Reshaping a nanobody against an archaeal MIP18 family-like protein

The starting design is a 125-residue nanobody with no well-defined predicted position on its target, an archaeal MIP18 family-like domain-containing protein. All structures and binding outcomes here are computed predictions, and none has been measured.

Target sequence: MSEASSAIHRTVARTLRKRKDPHGKSITDPAVLKGVEIDDAGIVELWIRPSNPHCPCCLDDLIDLRGVLKKQRGILACHIEVVGIPQSDRWTAAVNE

Starting design: QVQLQESGGGLVQPGGSLRLSCAASGFTFSDSLMSWVRQAPGEGREWVSYIFRGGSDTYYADSVKGRFTIARDNVKNTLYLLMDSLKSDDTAVYYCARRLSKGPTSPITIPEFVWGQGTQVTVSS

Computed backbone of the complex, before any changes:
Amino acid sequence: MSEASSAIHRTVARTLRKRKDPHGKSITDPAVLKGVEIDDAGIVELWIRPSNPHCPCCLDDLIDLRGVLKKQRGILACHIEVVGIPQSDRWTAAVNE
Amino acid sequence: QVQLQESGGGLVQPGGSLRLSCAASGFTFSDSLMSWVRQAPGEGREWVSYIFRGGSDTYYADSVKGRFTIARDNVKNTLYLLMDSLKSDDTAVYYCARRLSKGPTSPITIPEFVWGQGTQVTVSS
């Protein structure tokens, strides 16, 4: 892991540890955060199961999370794959618009 | 074997245009995140642009926004970089890259990339 990649990993980890979804659930809860891929170019991919699959606020929160991550130094792009819920493909499309 | 072959580089004057192509084989192209990366003489690699699997999600480095366009043709398994308004600072070897995603995992993982051999772009007045 390069020094640049290590810095990006720390930034993503810090951002996620501080964050709760609209229902008070930590984003880092294993029931929510299913995976993270981060490369040394700053391309970040997250796999997230929303805590409430019927709540528009959870969708809006994921849109905001992606925006927050994209603003961080060293992060070129962020994609959030929504998993584990009905219509996850529609959520994924909406989040990554 | 995964193979990426770039073409379309050359010598161009400032303000000129080029279209780079990357022919891909040995994997399911339509399922892959694809990107362009460049490396100027004596410098590290700089991500230029990437394009997500469906072709509509695109992102650009600030240095190229509004001048470069990434596109993909999932029928021809070809990635493109359309470069307009070229500047001397764009002089570099341009690489096509495929991200090998490992999918959902815990803990945080680093994906692997496959790189092409590169095509030289030289912008000189």
């Amino acid at each position: 892991m390069s020094e640049a990649s290590s810095a990006i990993h720390r930034t993503v980890a810090r951002t996620l540890r501080k964050r709760k979804d609209p229902h008070g659930k930590s984003i880092t809860d294993p029931a929510v955060l299913k995976g993270v891929e981060i490369d040394d170019a700053g391309i970040v991919e997250l796999w997230i199961r929303p805590s409430n699959p019927h709540c528009p606020c959870c969708l809006d929160d994921l849109i905001d999370l992606r925006g927050v991550l994209k603003k961080q130094r060293g992060i070129l792009a962020c994609h959030i794959e929504v998993v584990g819920i009905p219509q996850s493909d529609r959520w994924t499309a909406a989040v990554n618009e | 074997q995964v193979q990426l072959q770039e073409s379309g580089g050359g010598l161009v004057q400032p303000g000129g245009s080029l279209r780079l192509s990357c022919a891909a084989s040995g994997f399911t192209f339509s399922d892959s995140l694809m990107s362009w990366v460049r490396q100027a003489p004596g410098e590290g690699r700089e991500w230029v642009s990437y394009i997500f699997r469906g072709g509509s999600d695109t992102y650009y480095a600030d240095s190229v926004k509004g001048r470069f366009t990434i596109a993909r043709d999932n029928v021809k398994n070809t990635l493109y970089l359309l470069m307009d308004s070229l500047k001397s600072d764009d002089t570099a070897v341009y690489y096509c890259a495929r991200r090998l995603s490992k999918g959902p995992t815990s803990p945080i993982t680093i994906p692997e990339f496959v790189w092409g051999q590169g095509t030289q772009v030289t912008v000189s007045s």

Residues are numbered sequentially along each chain, not by an antibody scheme. Each mutant is made from the best design so far, called the parent, and compared with it. All replacements are in the binder, whose variable loops are CDR1, CDR2 and CDR3.

The first mutant, Y59Q+I108M, changes Tyr59 in CDR2 and Ile108 in CDR3, neither of which has an identifiable partner on the target. When it is modeled, the complex is essentially unaffected, and the parent stays. The binder's placement remains uncertain, so there are no contacts to interpret.

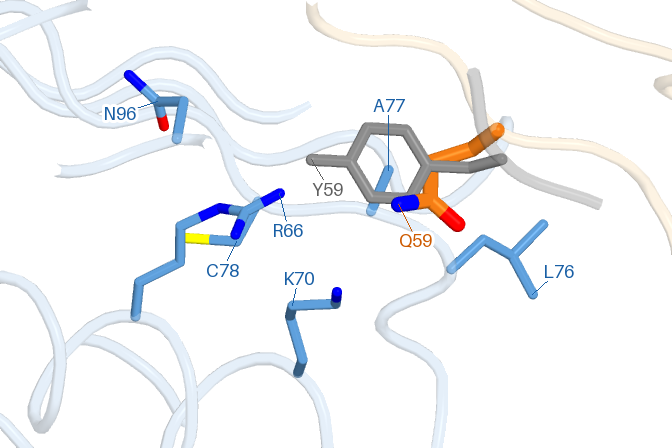
Y59Q near target Arg66, Leu76 and Ala77, with the old side chain in gray, the new one in orange and target residues in blue. Dashes in these pictures mark polar contacts in a single prediction; a bond that most other predictions lack is treated as absent in the text.

Y50L+G103A trades an aromatic ring in CDR2 for leucine and adds a methyl group in CDR3, again at positions without reliable contacts. The prediction suggests poorer binding, and both are dropped. With no settled geometry, the cause is unclear.

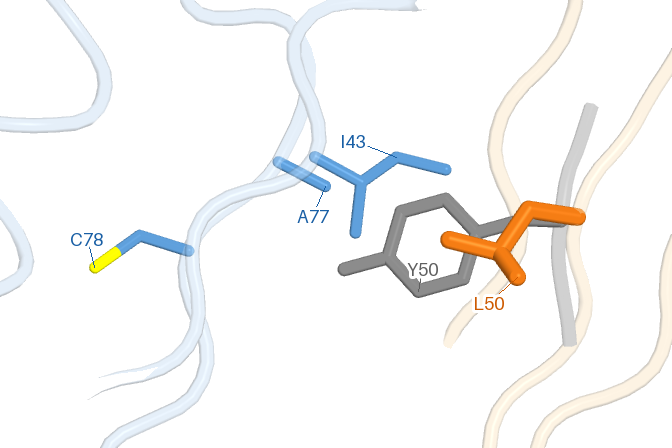
Y50L near target Ile43, Ala77 and Cys78.

P104I+S106G replaces a rigid proline and a small polar serine in CDR3, both still without defined partners. The predicted effect on affinity is beneficial, and this becomes the parent. The binder now has a definite position: its Ile104 rests against target Lys34 and Trp47, and its Gly106 makes a backbone-to-backbone hydrogen bond with that same lysine. A more flexible loop may reach the target's strand more easily, though neither replacement can be credited alone.

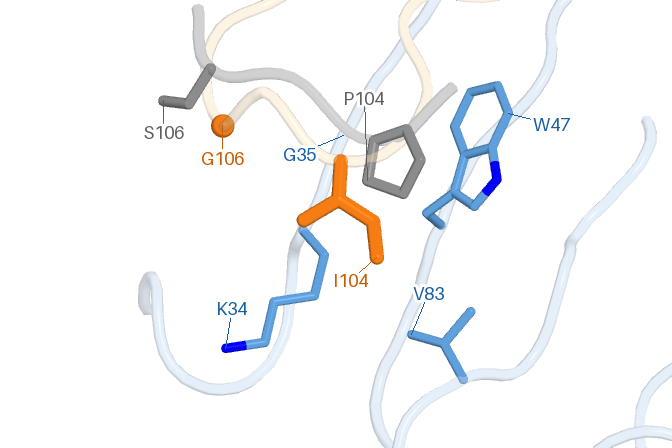
P104I+S106G with target Lys34, Gly35, Trp47 and Val83.

D57S+R99N removes two charges. Asp57 in CDR2 only grazes target Asn96, while Arg99 in CDR3 forms salt bridges with target Glu37, Asp39 and Glu45 and hydrogen bonds to the backbone of target Ile43. This mutant is expected to bind far less avidly than the parent and is discarded. Its placement becomes uncertain again. A short, neutral asparagine probably cannot serve that acidic cluster, although the serine may contribute too.

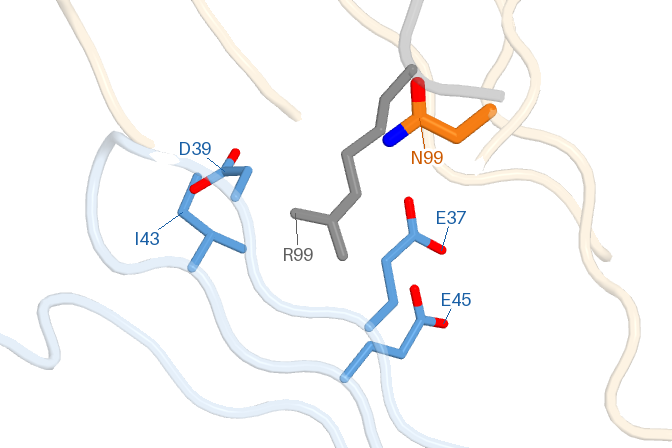
R99N with target Glu37, Asp39, Ile43 and Glu45.

T109V swaps a hydroxyl for a methyl in CDR3. Thr109 pairs its backbone with those of target Val36 and Ile38, and its side chain also hydrogen bonds to the Val36 backbone. In the model, the complex is about as stable as before, so threonine stays. Valine preserves the backbone pairing, which suggests that the hydroxyl is dispensable.

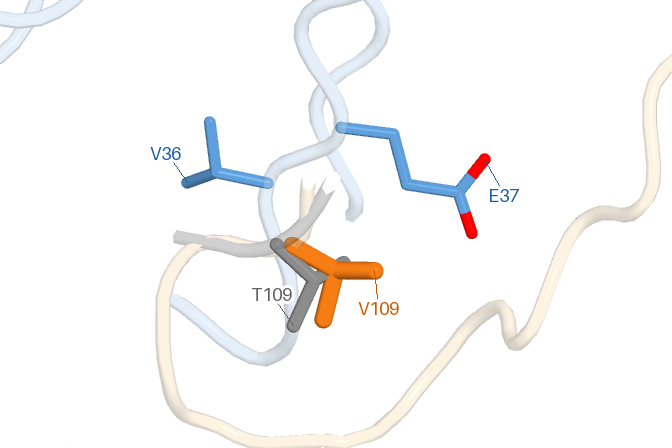
T109V with target Val36 and Glu37.

T109K puts a long, positive side chain in place of the same threonine, alongside target Val36 and Ile38. The calculation points to poorer binding, and the parent is kept. The binder no longer settles in a clear position. Threonine and valine both branch close to the backbone and favor an extended strand, a shape that may matter more here than a charge complementary to target Glu37.

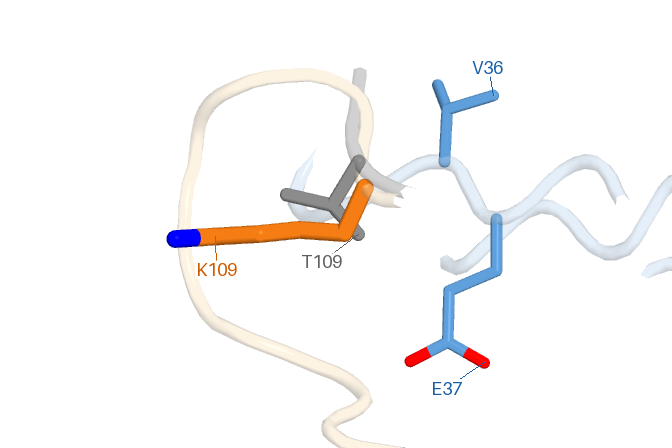
T109K with target Val36 and Glu37.

Y59V shrinks the CDR2 tyrosine that lies against target Leu76 and Ala77. Little effect on affinity is expected, and the replacement is not kept. Valine still touches target Ala77, while the binder's framework Trp47 picks up target Leu76, perhaps compensating for the missing ring.

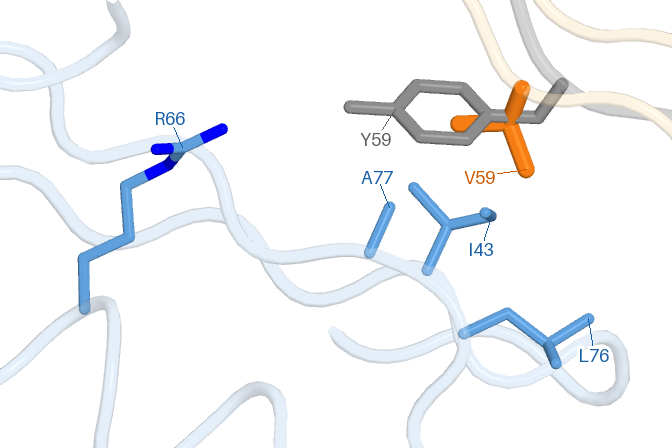
Y59V with target Ile43, Arg66, Leu76 and Ala77.

I104P+P111A restores one CDR3 proline and removes another. Ile104 touches target Lys34 and Trp47, and Pro111 sits against target Glu37, Ile38 and Asp39. The mutant is predicted to bind more avidly than the parent and takes its place. Pro104 keeps the isoleucine's partners, while Ala111 still touches target Glu37 and gains a backbone hydrogen bond with target Ile38. Binder Leu33, Tyr50 and Arg99 also gain contacts. Alanine has the backbone NH that proline lacks, which plausibly extends the pairing, though the two replacements are not tested separately.

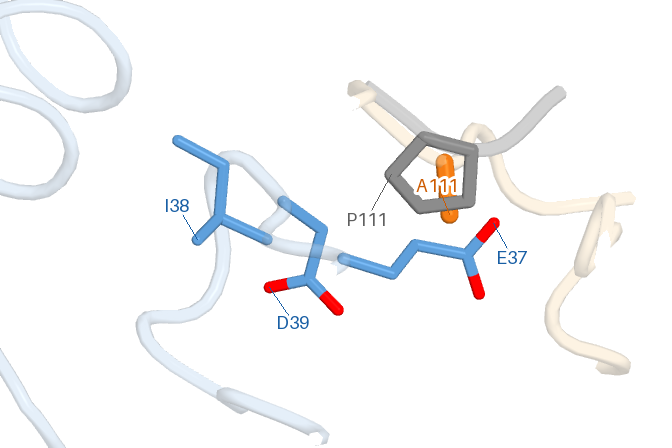
P111A with target Glu37, Ile38 and Asp39.

L33G removes the CDR1 side chain that now leans on target Ile43. When it is modeled, the complex is stabilized, and the glycine is carried forward. Gly33 has no lasting contact, but binder Phe52 and Arg99 close in on target Ile43, and binder Thr109 hydrogen bonds to target Glu37. Some CDR2 contacts are lost in exchange. The leucine may have been crowding neighbors better placed to cover this spot.

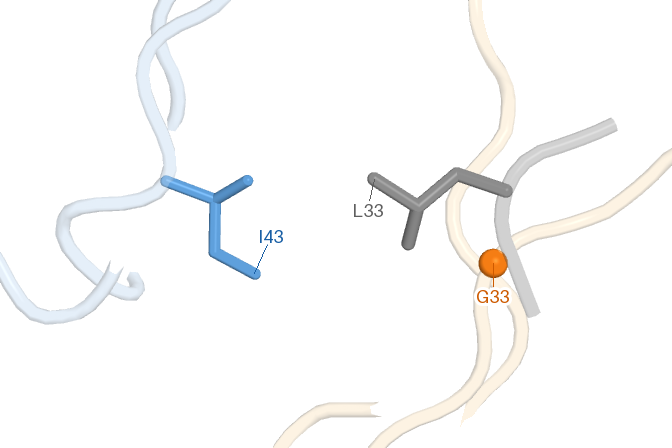
L33G with target Ile43.

F52S+F113Y alters two phenylalanines. Phe52 in CDR2 covers target Ile43, Ala77 and His79, and Phe113 in CDR3 touches target Asp39 and Ala41. The prediction suggests much poorer binding, so the parent stays. Tyr113 hydrogen bonds to target Asp39, but Ser52 has no steady partner, and binder Arg99 stops pressing on target Ile43. Uncovering a largely nonpolar patch is a plausible cause, though this pair alone cannot establish it.

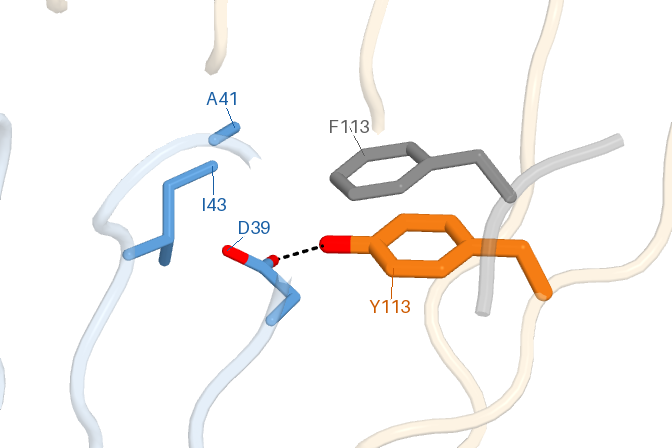
F113Y with target Asp39, Ala41 and Ile43.

P107D introduces an acid at a CDR3 proline whose backbone hydrogen bonds to that of target Val36. No real change in affinity is expected, and proline is retained. Asp107 only brushes target Gly35 and Val36, and binder Thr109 loses its side-chain bond to the latter. A regained backbone bond between binder Gly106 and target Lys34 may offset these losses.

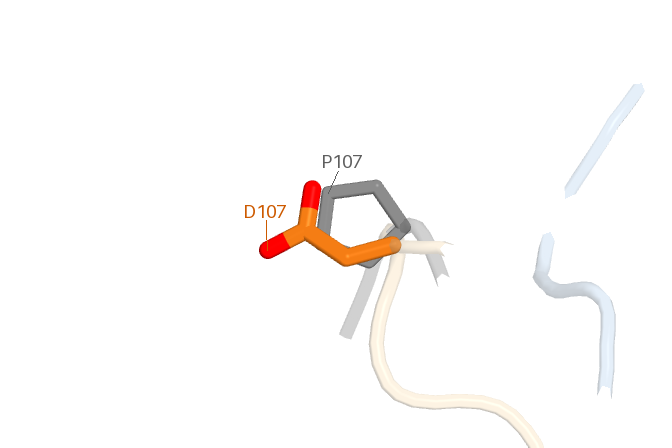
P107D, with no target residue close enough to be drawn.

R99K+F113Y combines the tyrosine at 113, where phenylalanine touches target Asp39 and Ala41, with a change to the arginine that engages the target's acidic cluster and Ile43. By the prediction, this binder should hold less avidly than the parent, and it is set aside. Tyr113 again bonds to target Asp39, but Lys99 makes only glancing contact with the arginine's partners. Charge alone seems insufficient: arginine's broad guanidinium group can bridge several acceptors more readily than lysine's amine.

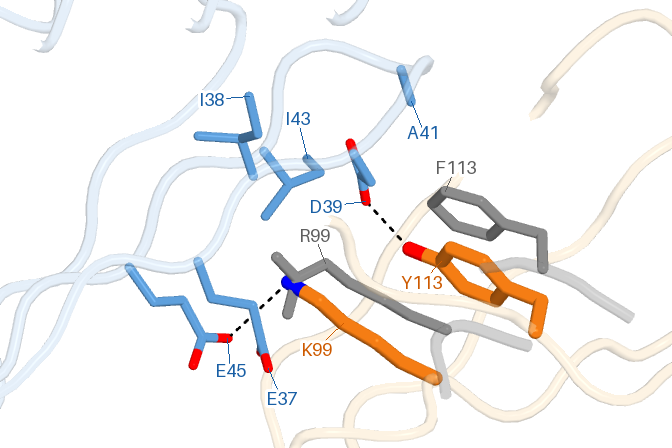
R99K+F113Y with target Glu37, Asp39, Ala41, Ile43 and Glu45.

F113Y alone adds just a hydroxyl to the ring beside target Asp39 and Ala41. The modeled complex is stabilized, and this becomes the parent. Tyr113 both touches and hydrogen bonds to target Asp39, likely a better match for a carboxylate than a bare ring. Binder Asp57 regains a hydrogen bond to target His79, although binder Arg99 gives up its salt bridge to target Glu45. Since the tyrosine helps by itself, F52S and R99K appear responsible for the setbacks in their pairs.

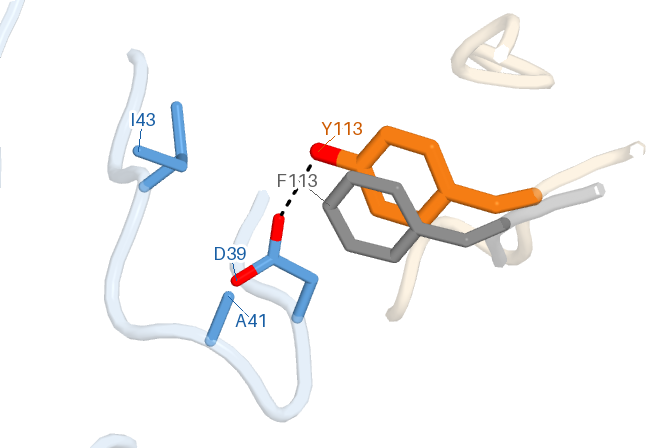
F113Y with target Asp39, Ala41 and Ile43.

D57L+G103T changes CDR2 and CDR3 together. Asp57 now forms a salt bridge with target Arg66, hydrogen bonds to target His79 and touches target Asn96, while Gly103 skims target Glu37 and Trp47. The predicted effect on affinity is strongly detrimental, and neither is kept. Leu57 retains only the asparagine contact, Thr103 finds no steady partner, and binder Phe52 slips off target Ile43 and Ala77. Leucine cannot reproduce the acid's polar bonds, and threonine may strain the loop, so either could be responsible.

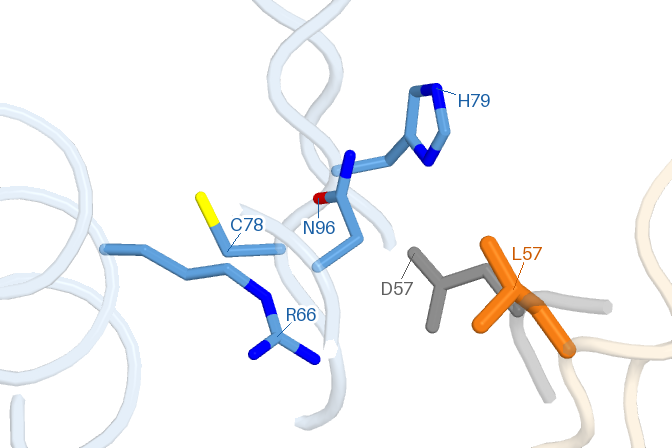
D57L with target Arg66, Cys78, His79 and Asn96.

F29V trims a CDR1 phenylalanine that has no sustained contact with the target. The calculation suggests better binding, and the mutant becomes the parent. Val29 makes no steady contact either, though binder Trp47 now reaches target Leu76. The effect may be indirect, and the contacts do not really explain it.

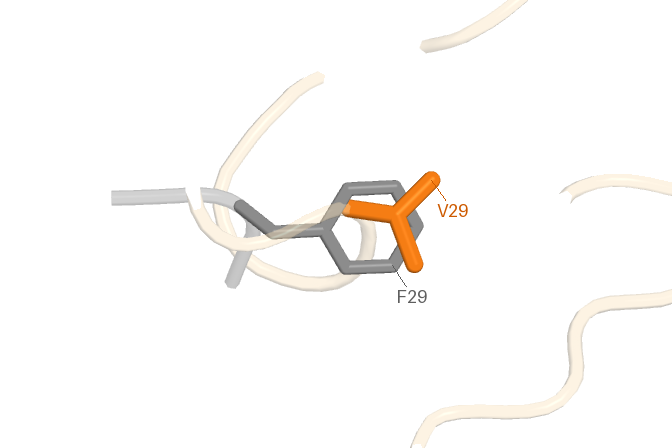
F29V, with no target residue close enough to be drawn.

Y50W enlarges the CDR2 ring that rests on target Ile43. When it is modeled, the complex is destabilized, so tyrosine stays. Trp50 keeps the same partner, but binder Trp47 leaves target Leu76, and binder Thr109 loses its side-chain bond to target Val36. The extra bulk may nudge the interface out of alignment.

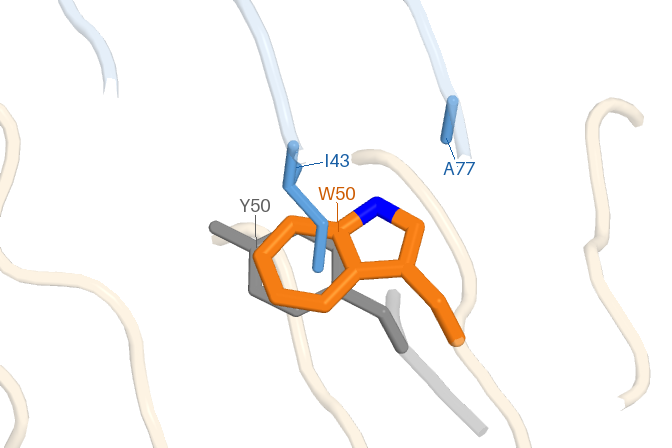
Y50W with target Ile43 and Ala77.

The best design overall carries F29V+L33G+S106G+P111A+F113Y, with position 104 back at its original proline. It is predicted to bind far better than the starting design, through a confidently modeled interface.

Final design: QVQLQESGGGLVQPGGSLRLSCAASGFTVSDSGMSWVRQAPGEGREWVSYIFRGGSDTYYADSVKGRFTIARDNVKNTLYLLMDSLKSDDTAVYYCARRLSKGPTGPITIAEYVWGQGTQVTVSS

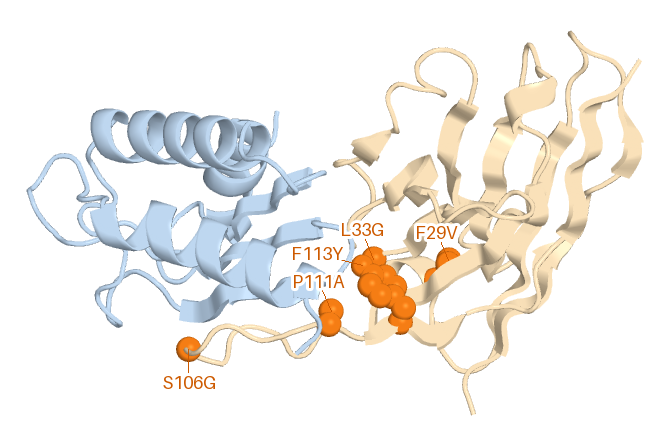
The whole final complex, with the target in pale blue, the binder in pale orange and side chains that differ from the start as orange spheres.

For this target, the predictions favor a CDR3 that runs backbone to backbone along target Lys34 to Ile38. On the binder, that goes with glycine at 106, threonine or valine at 109, and alanine with its free NH at 111. Nonpolar side chains flank the pairing: binder Pro104 meets target Lys34 and Trp47, and binder Ile108 and Ile110 gather around target Ile38. The target's acids are best met by binder Arg99 at Glu37 and Asp39, binder Tyr113 at Asp39, and binder Arg53, left untested, at Glu45.

In CDR2, the predictions favor Tyr50 and Phe52 over the patch around target Ile43, with Gly33 in CDR1 apparently leaving room, and an acid at 57 facing target Arg66 and His79. Binder positions 59 and 107 tolerate the changes tried, and valine is preferred at 29 for unclear reasons. The choices to avoid are lysine at 99 or 109, serine at 52 and tryptophan at 50. Removing the charge at 57 or 99, or enlarging Gly103, also looks unfavorable, though that evidence comes only from paired replacements.